# Designing a nanobody against a Bacillus cereus thermonuclease family protein

An arginine in a loop of the target, ringed by polar groups from the binder, is the most distinctive residue of this site. The target is a thermonuclease family protein from Bacillus cereus, possibly one domain of it, and the binder is a nanobody. Every structure here is a prediction, and every verdict on binding is computed from those structures rather than measured.

Target sequence: MDGDTIIVDNKGQEKKVRMLLLDTPESVKPNEAPMPYRKEASHYTKQLLEGKTVELVYDKGQKQDHYQRDLAYVFLNRKCVESEILREGLGVVRYVKEPNTTLYEDFKQAQEEEKKEKKGVWSKNGYVTQKGKETSYN

Starting nanobody: EVQLQASGGGLVQAGGSLRLSCAASRSLSSFMTMGWYRQAPGKQRELVASIVNGASASYPDSVKGRFAISRDNAENTVYLQMNSLKPEDTAVYYCNTIDSNSQEFWGQGTQVTVSS

Co-folded model of the target and the binder:
Amino acid sequence: MDGDTIIVDNKGQEKKVRMLLLDTPESVKPNEAPMPYRKEASHYTKQLLEGKTVELVYDKGQKQDHYQRDLAYVFLNRKCVESEILREGLGVVRYVKEPNTTLYEDFKQAQEEEKKEKKGVWSKNGYVTQKGKETSYN
Amino acid sequence: EVQLQASGGGLVQAGGSLRLSCAASRSLSSFMTMGWYRQAPGKQRELVASIVNGASASYPDSVKGRFAISRDNAENTVYLQMNSLKPEDTAVYYCNTIDSNSQEFWGQGTQVTVSS
């Protein structure tokens, strides 16, 4: 489990869920330096969701990726988890591909607010680059 | 601030229908989730309809197939269509919205009474 990928128990079966429109810092390979804020993002998502029941909301497009992860928005008590991660500055809006873009404008607004306040990943000069609808780490 | 005005309750015979309305003081597009709760005397408040903006609606089994949530963005109004009403549906009904900051907003209740 990392900041944008969780494992849920669905009626006795484990499912990997990749949160739509969100990219959190992660450790990509064993021999690379960890991305700044990787542990903070992973820890936040774990603390928020561990032991909790979540609702998966699928969008209009592809439901799973090639790694058999469900592609969904994650809600806890009717509140959007991706929005909360974005507001903590622990993720960015990324992988914006139609038609799985229903919540893009909401997430973009949350991201822009945190960018203005220079929270989390936005506090590190040159770390985050925005290009069109995509935001990425340098 | 956000104001939600719920209306449309009343007395109806079992098997009948009612449509509840919830008028919002700002655009519905500013909310991420919208829904309806109900509370009967002596019981806990329960969710009876929920919709994520731009996505599908969800319902508990007790009302699934009988209740439908919808919205009219031009009127800034969320609706609850209640069909095949039963005496067990008697309660005060509340509308609720949650914005992208996870702030919750609640309407005043509207009484629905279903007689035998």

Numbering runs sequentially along each chain, without an antibody numbering scheme. The arginine is target R78, which at the start forms hydrogen bonds with binder T33, M34, Y37, S50 and N96. Nearby, CDR1 and CDR2 cover target F75, while CDR3 reaches target K79, E84 and R87. Each mutant is built on and compared with the template, the best design so far.

## N96G

N96G is expected to be a much weaker binder than the template. Binder N96, in CDR3, hydrogen-bonds to target R78, and with glycine there no reliable complex is predicted. The amide probably helps hold the arginine, though glycine may also loosen the loop.

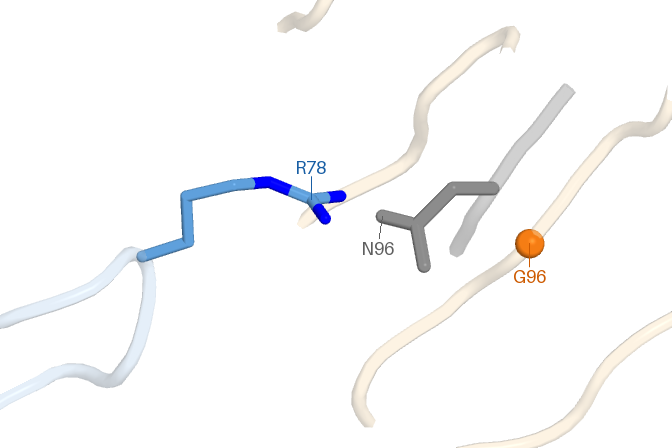
N96G beside target R78, with the old side chain in gray, the new one in orange and the target in blue. Only one of the repeated predictions is pictured each time, with dashes for its possible hydrogen bonds; the text goes by what most predictions agree on, which may be fewer bonds.

## G54L/S100A/S102I

G54L/S100A/S102I scores above the template. In CDR2, glycine only grazed the target, whereas leucine lies against target V57, D59, Y73, T102 and L103. In CDR3, binder A100 moves its backbone hydrogen bond from target R87 to S83 and touches D106. Binder I102 gives up serine's hydrogen bond to target E84 but packs against K79, S83, E84 and R87.

Added nonpolar contact plausibly explains the gain, although no single mutation can be credited. All three enter the template.

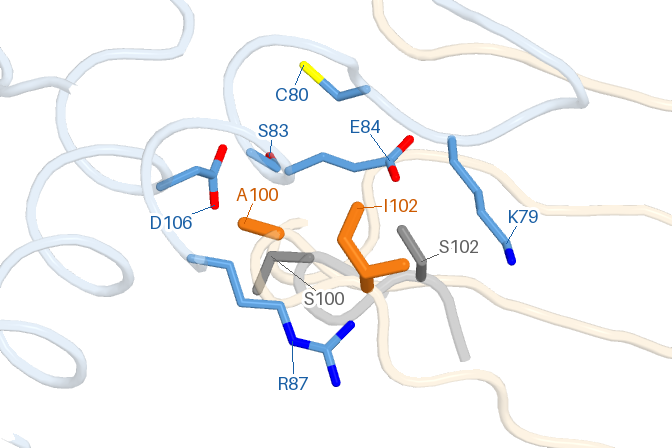
S102I and S100A with target K79, C80, S83, E84, R87 and D106.

## T33N

T33N is predicted to be deleterious. In CDR1, threonine rests on target F75 and hydrogen-bonds to the backbone of R78. Asparagine still bonds to the arginine but loses both of those contacts, and binder M34 and S50 lose their bonds to R78. Threonine's short, branched shape seems to fit this spot better.

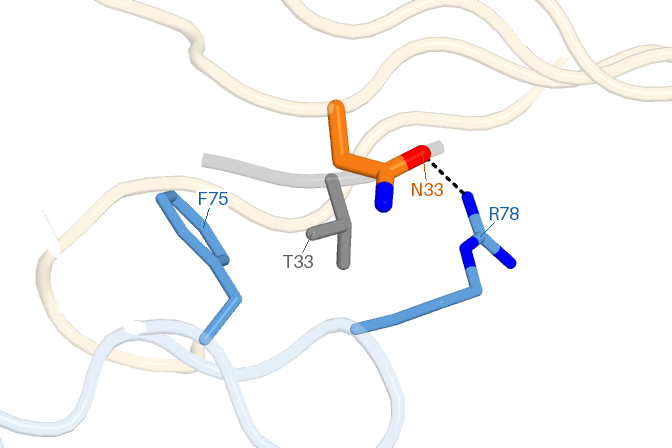
T33N with target F75 and R78.

## L54Q/N96K/I98V

L54Q/N96K/I98V scores below the template. The nanobody docks differently: binder Q54 now meets target K79, V98 leaves R78 and K79 for target T102, and K96 finds no stable partner. Replacing the amide that bonded R78 with a like charge may contribute, but the three effects cannot be separated.

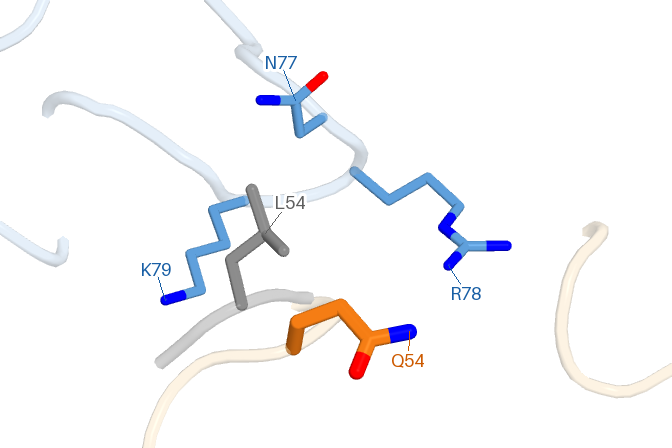
L54Q with target N77, R78 and K79, the old binder overlaid on the new pose.

## G35Q

G35Q is predicted to be strongly deleterious. Binder G35, in CDR1, lies just within reach of target R78, and the mutant has no convincing docked structure. Glycine may leave room for the arginine that glutamine would fill.

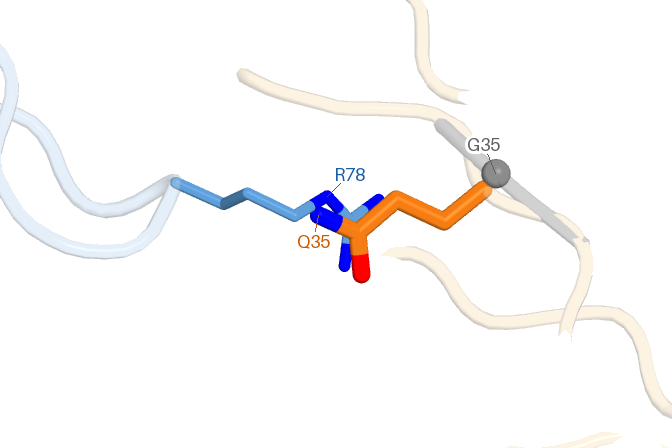
G35Q near target R78, the mutant overlaid on the earlier pose.

## N101L

N101L is expected to be a stronger binder. At this CDR3 position asparagine touched only target A110, while leucine spans R87, Q109 and A110, although binder I102 slips off R87. Arginine and glutamine have hydrocarbon stems, which likely give leucine a nonpolar surface to rest on. This mutant becomes the template.

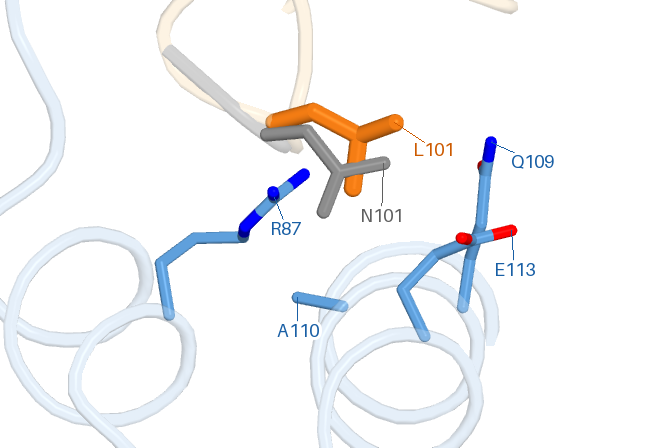
N101L with target R87, Q109, A110 and E113.

## T33D

T33D scores far below the template. Aspartate makes a salt bridge with target R78, but loses threonine's contacts with F75 and the R78 backbone. As with asparagine, the bonds from binder M34 and S50 to R78 disappear. Charge pairing apparently cannot make up for the disturbed fit around the arginine.

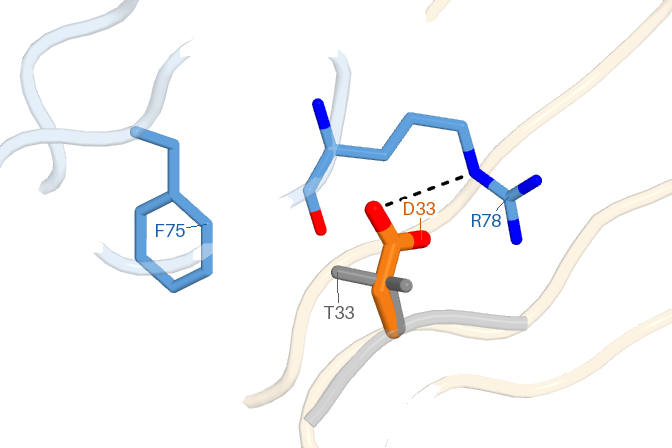
T33D with target F75 and R78.

## A100T

A100T is expected to be a much weaker binder. Threonine keeps the contact with target D106 and adds a hydrogen bond to Q109, but the backbone bond to S83 is lost, and binder L101 comes away from Q109. The bulkier side chain probably shifts CDR3 on the target's helices.

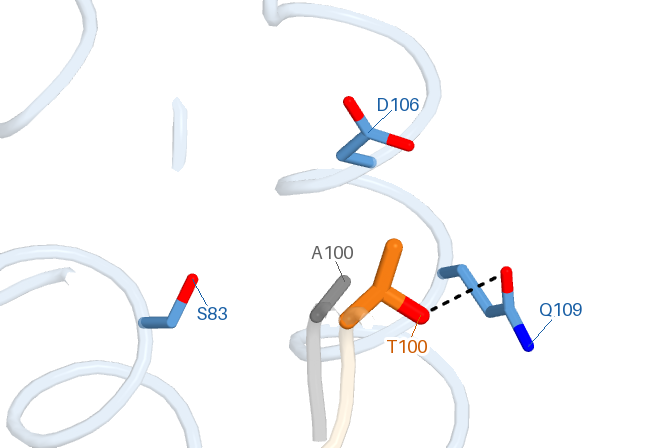
A100T with target S83, D106 and Q109.

## I98T

The prediction for I98T is strongly deleterious. In CDR3, isoleucine packs against target R78 and K79, whereas threonine only brushes R78. Both are branched, so the loss likely reflects threonine's shorter reach and greater polarity beside the stems of these basic residues.

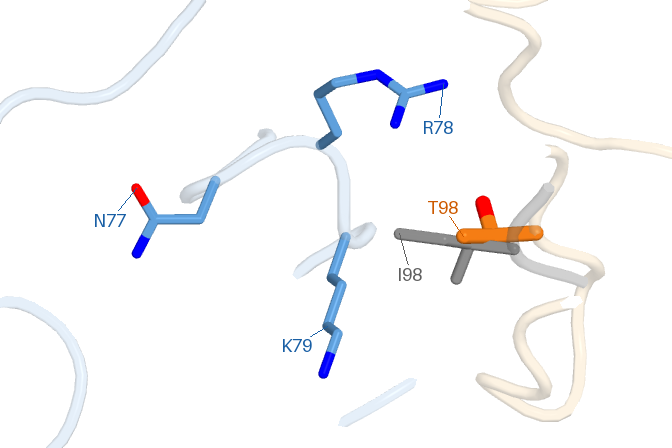
I98T with target N77, R78 and K79.

## G35S/A55D/L101K

G35S/A55D/L101K scores far below the template. No dependable complex emerges, so explanations rest on the old contacts. Serine may crowd target R78, aspartate puts a charge where CDR2 touched target V57, and lysine brings a positive charge to where leucine lay on target R87. Any of these could be responsible.

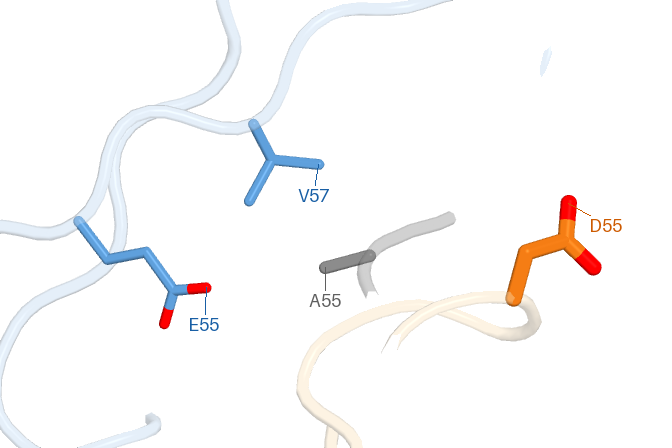
A55D with target E55 and V57, the mutant overlaid on the earlier pose.

## L101A

L101A is expected to be a weaker binder. Alanine loses leucine's contacts with target Q109 and A110 and hardly reaches R87, while binder T33 also leaves target F75. Being nonpolar seems insufficient here without the length to cover the patch.

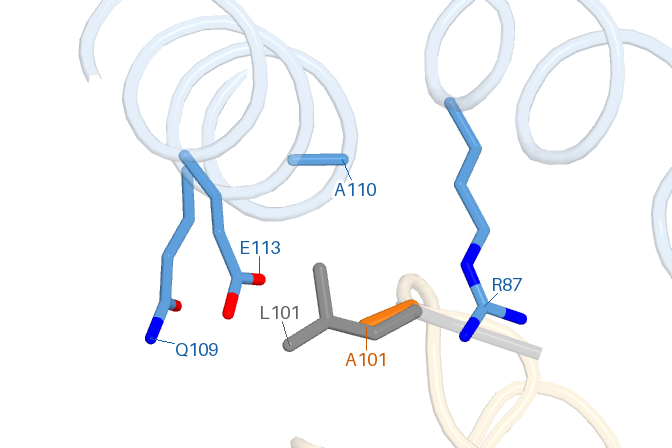
L101A with target R87, Q109, A110 and E113.

## M32L/I98L/I102K

M32L/I98L/I102K is predicted to be strongly deleterious. The mutant cannot be placed on the target with confidence. In the template, binder M32 in CDR1 fits against target C80, L103, D106 and F107, I98 against R78 and K79, and I102 against K79, S83 and E84. The leucines change shape at packed positions and the lysine may repel target K79, but the cause remains unresolved.

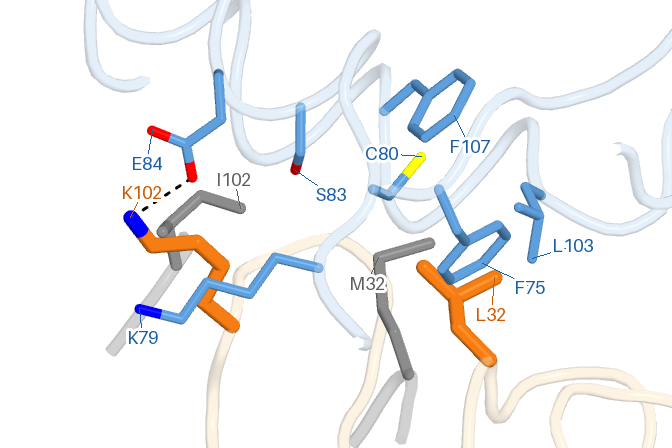
M32L and I102K with target F75, K79, C80, S83, E84, L103 and F107.

## E104W

E104W scores far below the template. The CDR3 glutamate formed a salt bridge with target K79, while tryptophan ends up against target T102 in a different binding pose. That charge pair may help orient the nanobody, or the large ring may not fit the original arrangement.

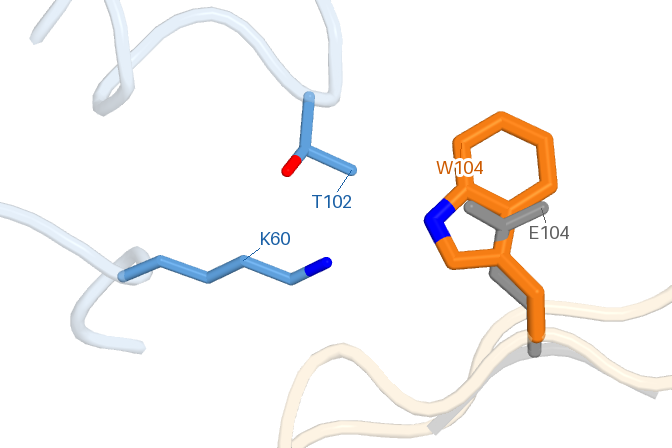
E104W with target K60 and T102, the old binder overlaid on the new pose.

## L101Q

L101Q is predicted to be deleterious. Glutamine keeps only target A110 from leucine's patch, although binder I102 regains R87. Together with asparagine and alanine, this suggests that position 101 needs both size and nonpolar character.

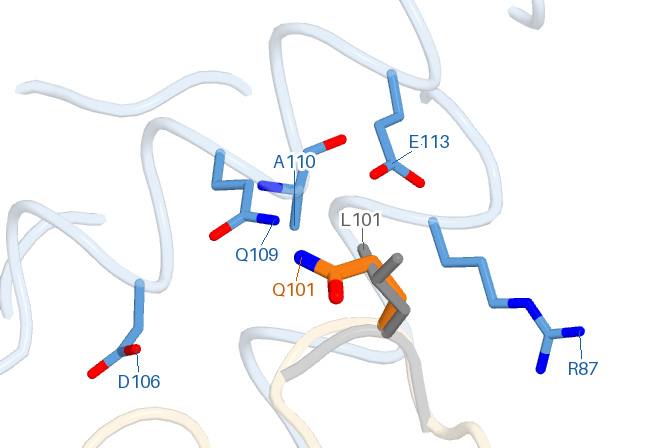
L101Q with target R87, D106, Q109, A110 and E113.

## G35L/I98F/E104D

G35L/I98F/E104D is expected to be a much weaker binder. No credible pose is found. Leucine and phenylalanine add bulk near target R78, and aspartate shortens the acid that paired with target K79. Crowding would agree with G35Q, but no mutation is isolated here.

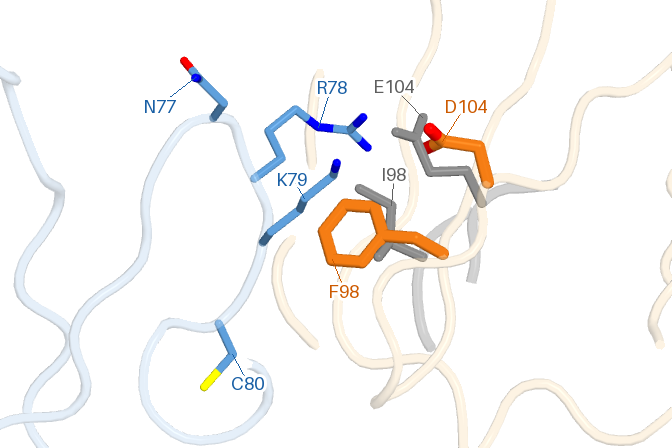
I98F and E104D with target N77, R78, K79 and C80, the mutant overlaid on the earlier pose.

## N53K

N53K is predicted to be beneficial. In CDR2, asparagine made only glancing contact with target V57 and L103. Lysine lays its stem on L103 and forms a salt bridge with target D106, so it appears to suit both the nonpolar surface and the acid beyond. The template now includes K53.

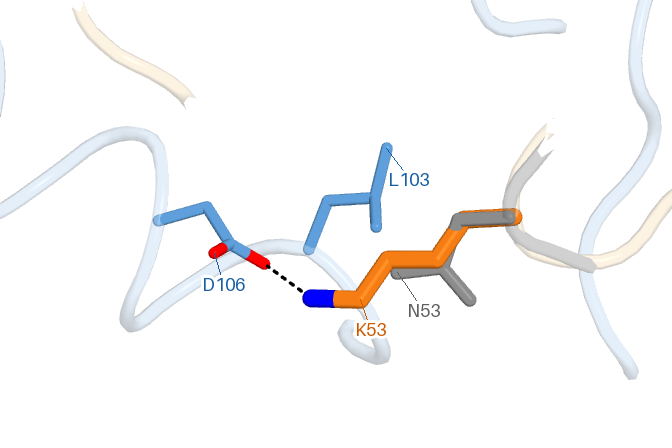
N53K with target L103 and D106.

## V52T

V52T scores above the template. Threonine, similar in shape to valine, keeps this CDR2 position against target F75. Elsewhere, binder T33 and S50 gain contacts with target R78, M34 loses its backbone bond to it, and M32 shifts from target F75 to F107. The hydroxyl shows no new bond to the target, so the contacts do not clearly explain the gain. T52 is carried forward.

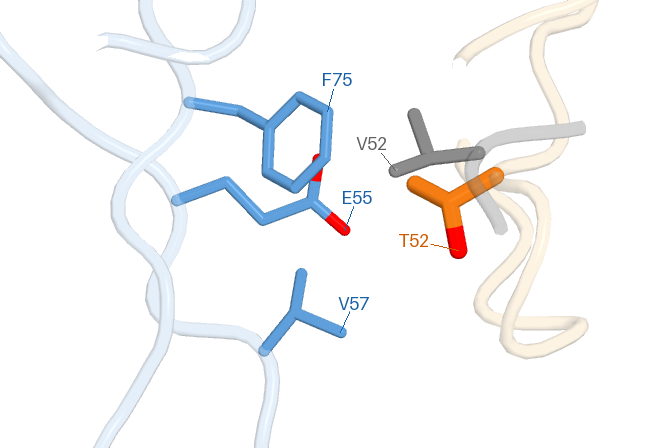
V52T with target E55, V57 and F75.

## T97N

T97N is predicted to be neutral. Both side chains at this CDR3 position only skim target R78, which may be why the swap matters little, even though binder T52 loses contact with target F75. The template keeps T97.

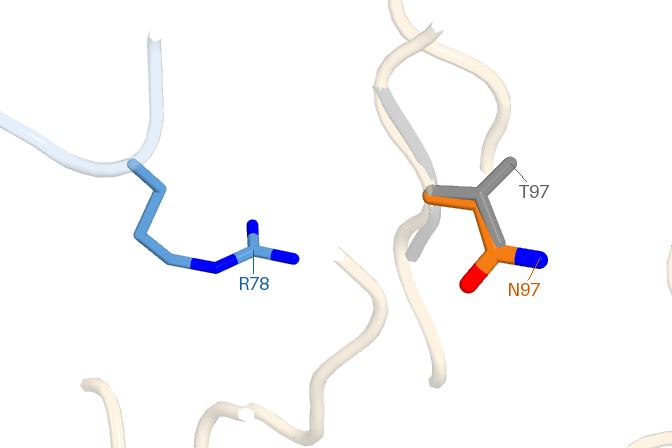
T97N near target R78.

## The resulting design

The best design carries V52T/N53K/G54L/S100A/N101L/S102I. It scores far above the starting nanobody, and its interface is predicted with confidence.

Final nanobody: EVQLQASGGGLVQAGGSLRLSCAASRSLSSFMTMGWYRQAPGKQRELVASITKLASASYPDSVKGRFAISRDNAENTVYLQMNSLKPEDTAVYYCNTIDALIQEFWGQGTQVTVSS

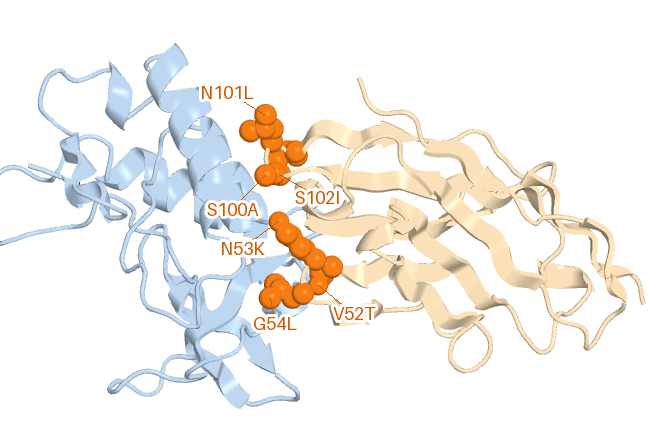
The final complex, with the target in pale blue, the binder in pale orange and side chains changed from the start as orange spheres.

## What this target wants from a binder

The predictions favor a snug, uncharged surround for target R78. Binder T33, Y37, S50 and N96 supply hydrogen bonds, L47 and I98 supply packing, and G35 appears to leave space. Of these, positions 33, 35, 96 and 98 were tested singly, and each preferred its original residue.

Around that center, the predictions favor nonpolar contact. Binder M32 sits against target C80, L103 and F107, L54 against V57, Y73 and L103, and I102 against K79 and E84, though these three were never varied alone. Position 101 does best with leucine across target R87, Q109 and A110, position 100 prefers alanine to threonine, and position 52 prefers threonine to valine beside target F75. Charges fare well where binder K53 meets target D106 and binder E104 meets target K79.

The changes to avoid, by these predictions, are bulk at binder position 35, asparagine or aspartate at 33, loss of the amide at 96, a smaller polar residue at 98, a short or polar residue at 101, and tryptophan at 104. A new hydrogen bond or salt bridge is not expected to help if it costs the fit around it.